# Substitutions in a minibinder against a TfoX N-terminal domain-containing protein

The target was a TfoX N-terminal domain-containing protein from Catenulispora.

Target sequence: MSATQERFAELVARYLGVEGVTCPGTEPGARGFGRGGLKVNGKLFAMVSQDRLVLKLPSERVDQLSADGAGDRFDPRKNGVEMREWLVVDPDSDVDWERLAEEARVFVGAGGK

Starting binder, 83 residues: SEAIERAVEEILAGMTDEERRRFLNRLMPIAERLYLSYEAQIAAVPPGSPEAEELRDLLDITAELLIFRDWRSKEVEARLRNQ

A model of the two together, with the target as the first chain:
């Protein structure tokens, strides 16, 4: 298991039993593309993709974190078309995953307006 | 939409890795266009309206599809490099 996967498992453990939060592998009849990630009210806010943490955050926050060197906007086809509300965290960065994931949970839990 | 997600998962489960790669590669440009379209449409409707919430659901499903493809792309890319 990679260090990223281990750290994500620790993050998931912080959300066990939290109201509205569904943890990967605990959902009865879990369906959908994001069933391996953390969801709040059925909506994905954190997942590991290609050994990198992916977080749903306000676009301005993603831009700030990207400018600070914490990660990049998600560009799924690597063609310059970026998903503005998704940050792919650089695993070598020193960012606090727990704080960022909680920001993501709050953002998504508020309806992602 | 849960029924749609289930149907997609069942189709993918019955595929080889190569078939899945080809299917997702053909789907991803469409999903990307839909994502951008939903994002633009959300900006054009009142926040919190029923229309905005429906568009947000579609945007989220589309984003999850694009993220799903990304976490599998390393394996697919390695196979393509070995052609």
């Amino acid at each position: 298991m990679s260090a990223t996967q281990e750290r994500f498992a620790e993050l998931v453990a912080r959300y066990l039993g939290v109201e509205g939060v569904t943890c990967p592998g605990t959902e009865p009849g879990a369906r959908g593309f994001g069933r391996g990630g953390l969801k709040v009210n059925g909506k994905l806010f954190a997942m590991v993709s290609q050994d990198r943490l992916v977080l749903k955050l306000p676009s301005e926050r993603v831009d700030q974190l990207s400018a600070d060197g914490a990660g990049d906007r998600f560009d799924p086809r690597k063609n310059g078309v970026e998903m503005r509300e998704w940050l792919v965290v650089d695993p070598d960065s020193d960012v606090d995953w727990e704080r960022l994931a909680e920001e993501a949970r709050v953002f998504v839990g508020a309806g992602g307006k | 939409s849960e029924a749609i997600e289930r149907a997609v998962e069942e189709i993918l489960a019955g595929m080889t890795d190569e078939e899945r790669r080809r299917f997702l590669n053909r789907l991803m440009p469409i999903a990307e266009r839909l994502y951008l379209s939903y994002e633009a449409q959300i900006a054009a409707v009142p926040p919190g309206s029923p229309e905005a919430e429906e568009l947000r659901d579609l945007l989220d499903i589309t984003a999850e599809l694009l993220i799903f493809r990304d976490w599998r792309s390393k394996e697919v890319e390695a196979r393509l490099r070995n052609q």

All structures and binding outcomes described here were computed predictions, not measurements.

## Design 1: E64S/L66Y

The model indicated that E64S/L66Y weakened the interface relative to the parent, here the starting binder. In the parent's helix 3, E64 lay against target L44, and L66 against target P76 and M83. The variant could not be placed reliably, so neither the shorter serine nor the larger tyrosine could be singled out. The pair was dropped.

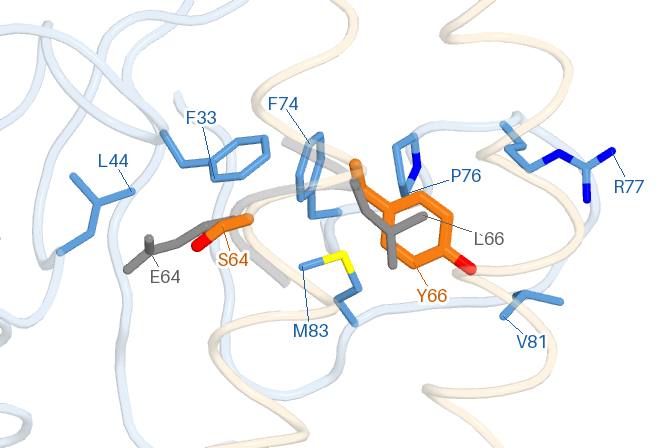
E64S/L66Y near target L44, P76 and M83, with old side chains in gray, new ones in orange and target residues in blue. Dashes in these pictures mark polar contacts in a single prediction; a bond that most other predictions lack is treated as absent in the text.

## Design 2: D60L

The D60L form of the binder was predicted to grip the target less tightly than the parent and was discarded. D60, in helix 3, had formed a salt bridge with target K56. The variant's position was uncertain, but leucine cannot pair with a charge and probably left that lysine beside a nonpolar group.

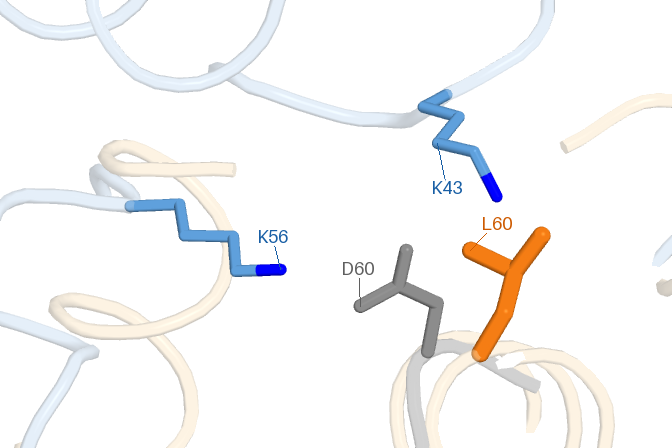
D60L laid onto the parent's pose, near target K43 and K56.

## Design 3: D60N/I67E

The D60N/I67E variant probably bound less strongly than the parent, according to the model, which found no convincing arrangement for it. Asparagine removed the charge that had paired with target K56, while glutamate put an acid where binder I67 had rested against target M47, F74 and W86. Either helix 3 substitution could have been costly, and neither was kept.

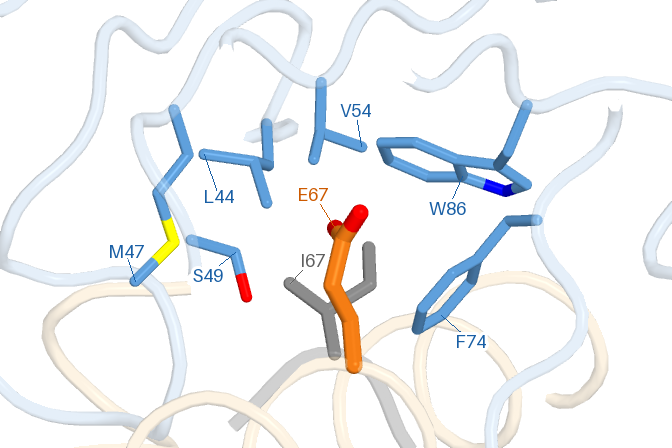
I67E laid onto the parent's pose, near target M47, F74 and W86.

## Design 4: I67R

Taken alone, I67R lowered predicted binding relative to the parent and was rejected. Isoleucine had occupied the hydrophobic patch of target M47, F74 and W86, whereas the arginine variant had no dependable pose. Together with the glutamate design, this suggested that the patch tolerated charge of either sign poorly.

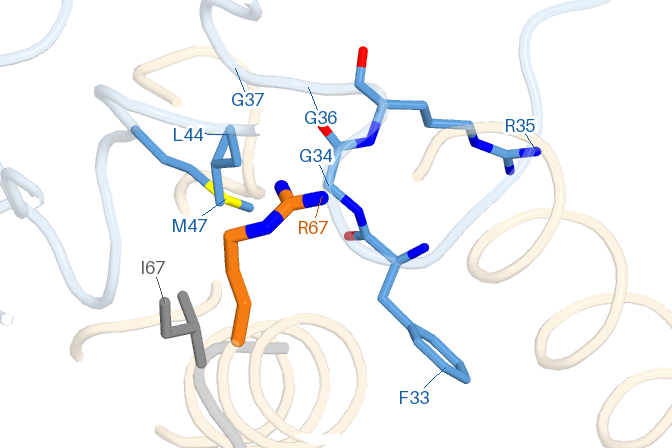
I67R laid onto the parent's pose, near target F33, R35, L44 and M47.

## Design 5: L66Y

The model said L66Y strengthened the interface, and this design became the parent. Tyrosine kept leucine's contacts with target P76 and M83 and also reached R77, plausibly because its ring offered a broader packing surface. Elsewhere, binder E75 gained a salt bridge with target R35, while binder P29 and L65 eased away from target R77 and F33, respectively. In hindsight, E64S was the likely liability in design 1.

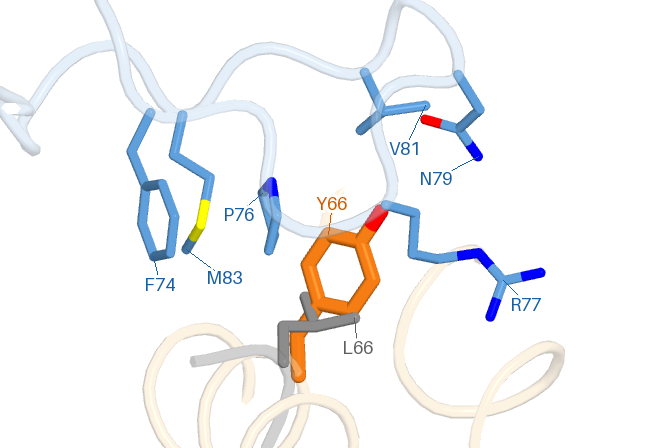
L66Y beside target P76, R77 and M83.

## Design 6: R26F/K74E

The R26F/K74E form was expected to hold the target less tightly than the parent and was set aside. R26, in helix 2, had made no consistent target contact, while K74, in helix 3, had leaned on target Q50. Without a trustworthy pose, the effect of the new aromatic ring could not be separated from that of the charge reversal.

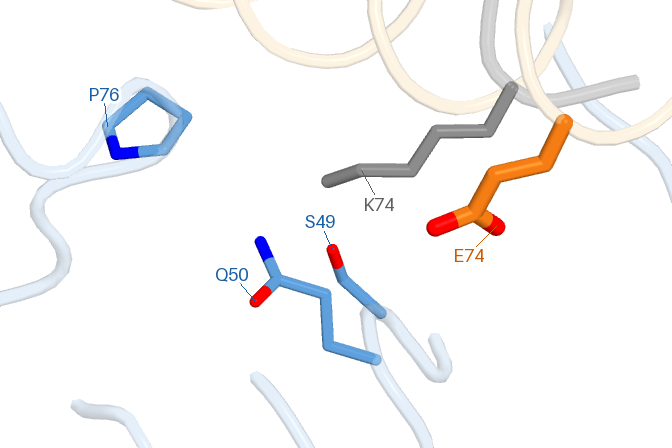
K74E laid onto the parent's pose, near target S49, Q50 and P76.

## Design 7: A63E

The A63E variant probably bound about as strongly as the parent in the prediction, so alanine stayed. In helix 3, A63 had only grazed target M83 and W86. Glutamate packed against M83, hydrogen-bonded to W86 and formed a salt bridge with target K56. These gains may have been cancelled by its closeness to negatively charged target E85, and by binder E64 and W71 losing their respective contacts with target L44 and M47.

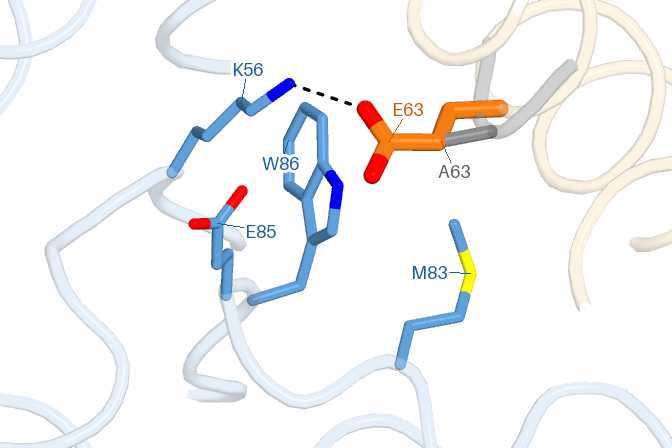
A63E among target K56, M83, E85 and W86.

## Design 8: F68H/E75I

Taken together, F68H/E75I gave far weaker predicted binding than the parent and was discarded. In helix 3, F68 had packed against target F33, and E75 had paired with target R35. No reliable pose emerged. A more polar ring at 68, the missing charge at 75, or both could have accounted for the large drop.

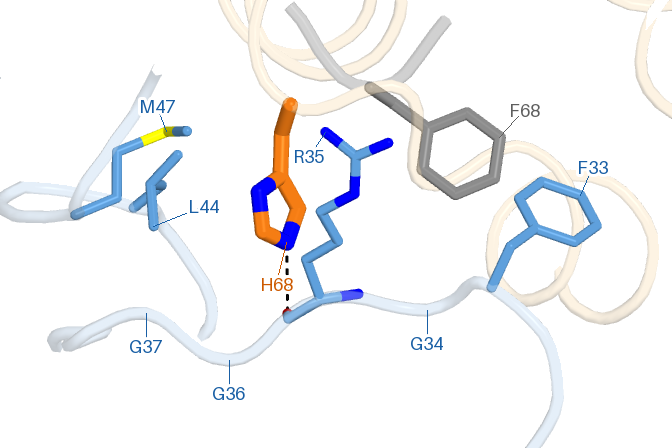
F68H near target F33, R35 and L44.

## Design 9: K74E

In the model, K74E by itself weakened the interface, and the parent was retained. Lysine had rested against target Q50, but the glutamate variant could not be positioned with confidence. One possible cause lay within the binder, where the new acid sat about a helical turn from D70 and the two could repel each other.

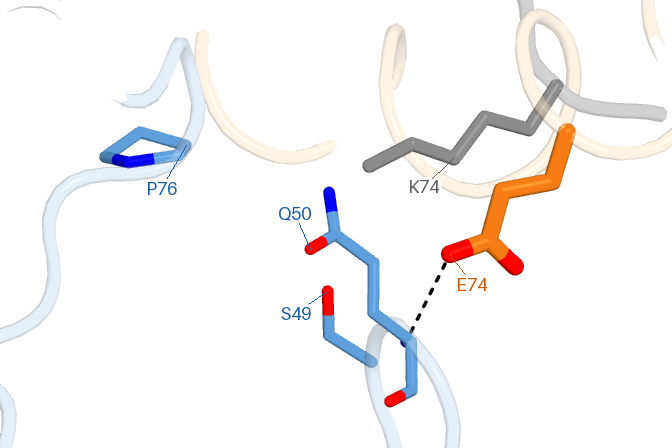
K74E near target S49 and Q50.

## Design 10: L36R/A63E/D70I

The L36R/A63E/D70I form was computed to grip less tightly than the parent and was not kept. Arginine at 36, in helix 2, still touched target V81, and isoleucine at 70 touched target P76 as aspartate had. E63 again engaged target K56 and W86, close to target E85. Packing elsewhere against target L44, F74 and R35 was lost, which may have mattered, but no single substitution could be blamed.

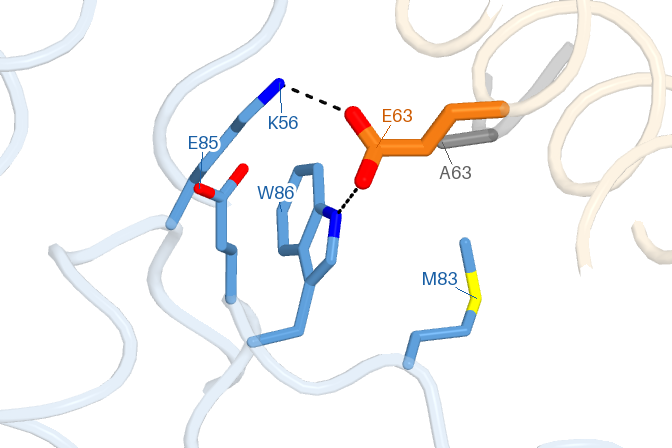
A63E beside target K56, M83, E85 and W86.

## Design 11: E2K/E5Q

The E2K/E5Q variant probably bound much less strongly than the parent, by the model's estimate, and was dropped. In helix 1, E2 had just brushed target G42, while E5 had packed against target F33 and formed a salt bridge with target K39. The variant had no settled pose. Losing that bridge was a plausible cause, although E5Q was not tested separately.

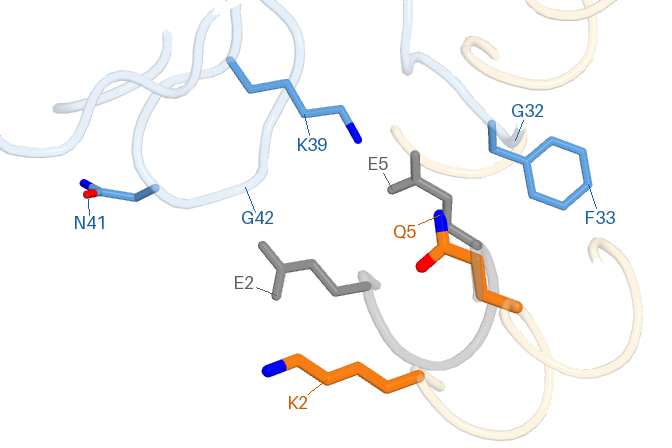
E2K/E5Q near target F33, K39 and G42.

## Design 12: D70I/K74E

As a pair, D70I/K74E was predicted to bind far more tightly than the parent, which it replaced. I70 kept the contact with target P76, and E74 traded lysine's packing against target Q50 for a hydrogen bond to target S49. Binder I67 gained target L44 and lost F74, while binder W71 reached target G36.

K74E had been unfavorable alone, so its effect appeared to depend on its neighbor. Removing the charge at 70 may have let the glutamate settle beside the target serine, though D70I was never tested alone.

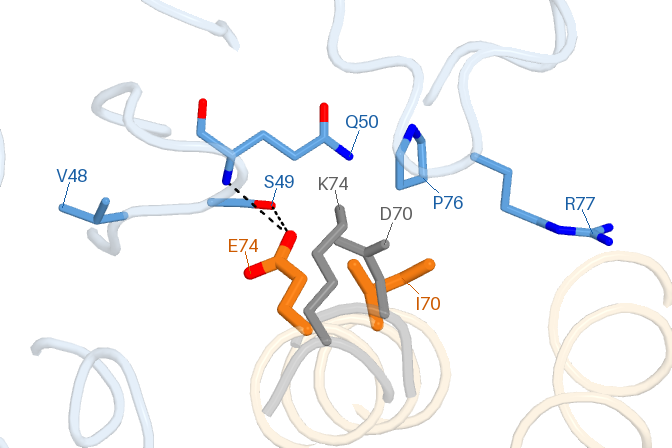
D70I/K74E beside target S49, Q50 and P76.

## Design 13: I67L

The model found that I67L strengthened the interface, and the substitution was carried forward. Leucine retained isoleucine's contacts with target M47, M83 and W86, gave up L44 and reached F74 and P76. Binder W71 lost its contact with target M47. Since the two side chains have the same size and similar hydrophobicity, the benefit probably came from a branching pattern that fitted the patch better.

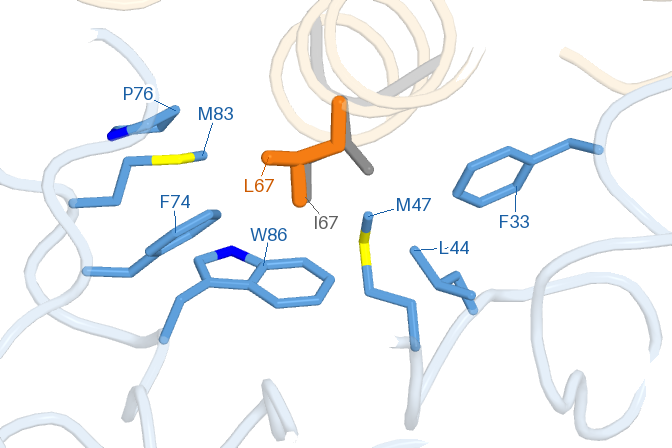
I67L among target M47, F74, P76, M83 and W86.

## Design 14: M28W/W71N

The M28W/W71N form had a far looser predicted grip than the parent and was rejected. Tryptophan at 28, in helix 2, lay against target R77 as methionine had. In helix 3, W71 had covered target G32, F33, R35 and G36, whereas asparagine hydrogen-bonded to target S49 and the V48 backbone. Those polar bonds may have been a poor replacement for nonpolar packing, but the added bulk at 28 could also have contributed.

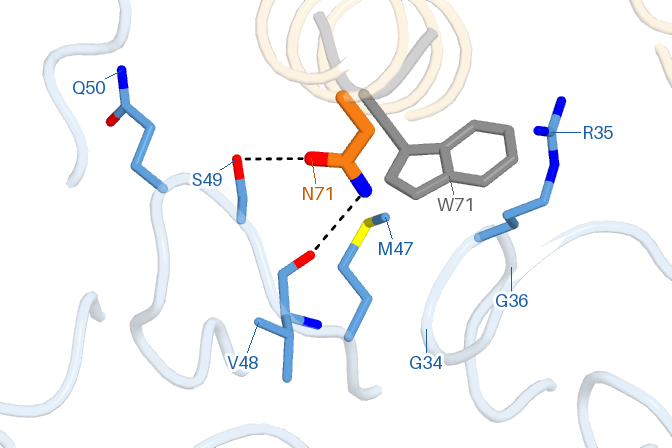
W71N near target R35, G36, V48 and S49.

## Design 15: P29D/L34Q/W71L

The P29D/L34Q/W71L variant probably bound more strongly, as modelled, and became the parent. In helix 2, P29 had scarcely reached target R77, while aspartate formed a salt bridge with it. Position 34 had no lasting target contact before or after. L71 left tryptophan's site around target F33 and R35 to pack against target M47 and S49.

Binder L67 also gained target L44, and binder I70 gained target R77. The new charge pair, the removal of a helical proline and the repacking were all plausible contributors, but none was isolated.

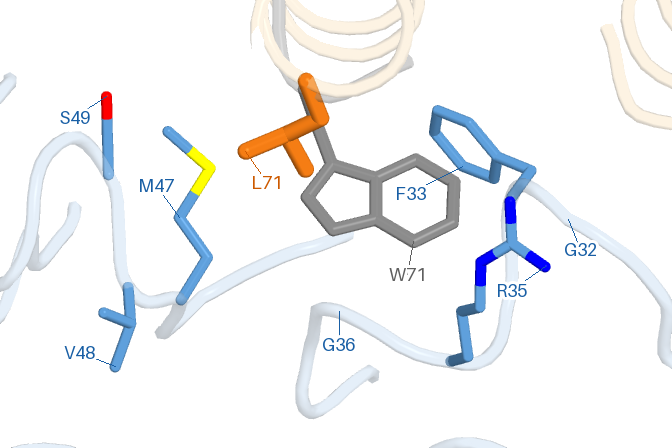
W71L near target F33, R35, M47 and S49.

## Design 16: Y35H

On its own, Y35H was expected to bind far less tightly than the parent, so tyrosine was retained. Y35, in helix 2, had lain against target M83, and the histidine variant could not be placed reliably. Methionine packs well against aromatic faces, and the smaller, more polar histidine ring presumably covered it less effectively.

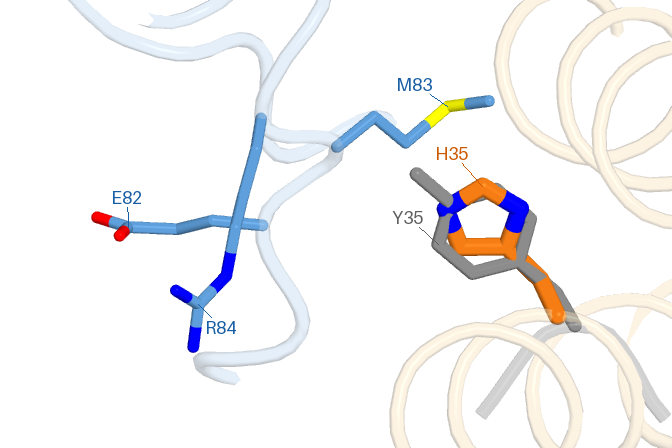
Y35H laid onto the parent's pose, near target E82, M83 and R84.

## Design 17: E74L

The model indicated that E74L greatly weakened the interface, and the parent stood. E74 had hydrogen-bonded to target S49 and the backbone of Q50, whereas leucine only rested against Q50. The binder shifted, losing the salt bridge from its E5 to target K39 and the packing of its L67 against target L44. The glutamate's hydrogen bonds therefore seemed to help hold the whole binder in position.

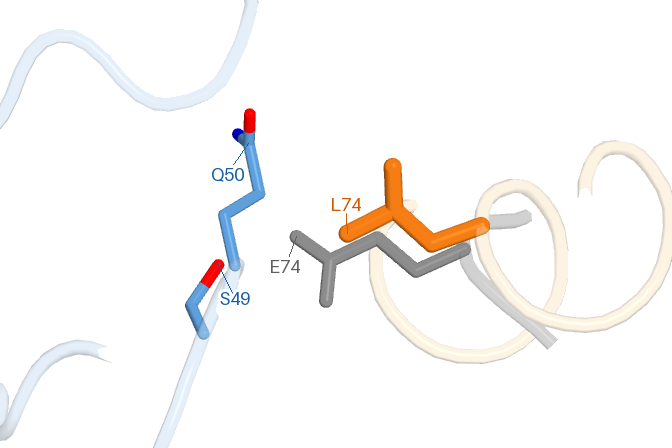
E74L beside target S49 and Q50.

## Design 18: R6K/A63V

The R6K/A63V form was predicted to grip less tightly than the parent and was not adopted. Neither residue at position 6, in helix 1, made steady contact with the target. Valine pressed against target M83 and W86, which alanine had only skimmed. Binder Y35 gained contacts with target V81 and E82, but binder L67 lost target M83. Valine may have disturbed its neighbors' packing, although the contacts did not clearly explain the result.

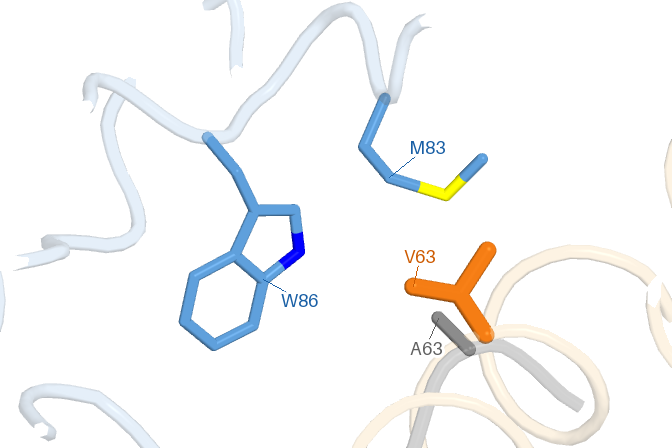
A63V beside target M83 and W86.

## P29D/L34Q/L66Y/I67L/D70I/W71L/K74E

Design 15, carrying these accumulated substitutions, was the best overall. Its predicted binding was far stronger than that of the starting binder, and its interface was modelled with confidence.

Final sequence: SEAIERAVEEILAGMTDEERRRFLNRLMDIAERQYLSYEAQIAAVPPGSPEAEELRDLLDITAELYLFRILRSEEVEARLRNQ

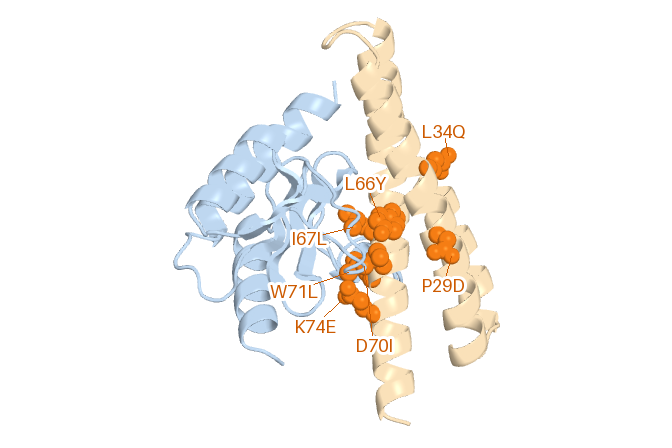
The whole final complex, with the target in pale blue, the binder in pale orange and side chains that differ from the start as orange spheres.

## What the predictions favored

The predictions favored a hydrophobic face on binder helix 3. Leucine at 67 suited the patch of target L44, M47, F74, M83 and W86, and tyrosine at 66 covered target P76, R77 and M83. Binder Y35 packed against the same methionine from helix 2. Binder F68, I70 and L71 completed the face against target F33, P76 and M47, respectively, although these positions were only changed in combination.

Around this core, the favored binder offered acids to the target's basic residues: binder D60 to target K56, and likewise E5 to K39, D29 and E32 to R77, and E75 to R35. Of these, only D60 was tested alone. Glutamate at 74 was favored as a hydrogen-bond partner for target S49 and Q50 when position 70 held isoleucine rather than aspartate.

The predictions argued against charge at binder position 67, histidine at 35, leucine in place of the acids at 60 or 74, and acids at both 70 and 74. Less directly, they argued against shortening E64 to serine or neutralizing E5. Enlarging A63 added contacts there without improving predicted binding in any design tried.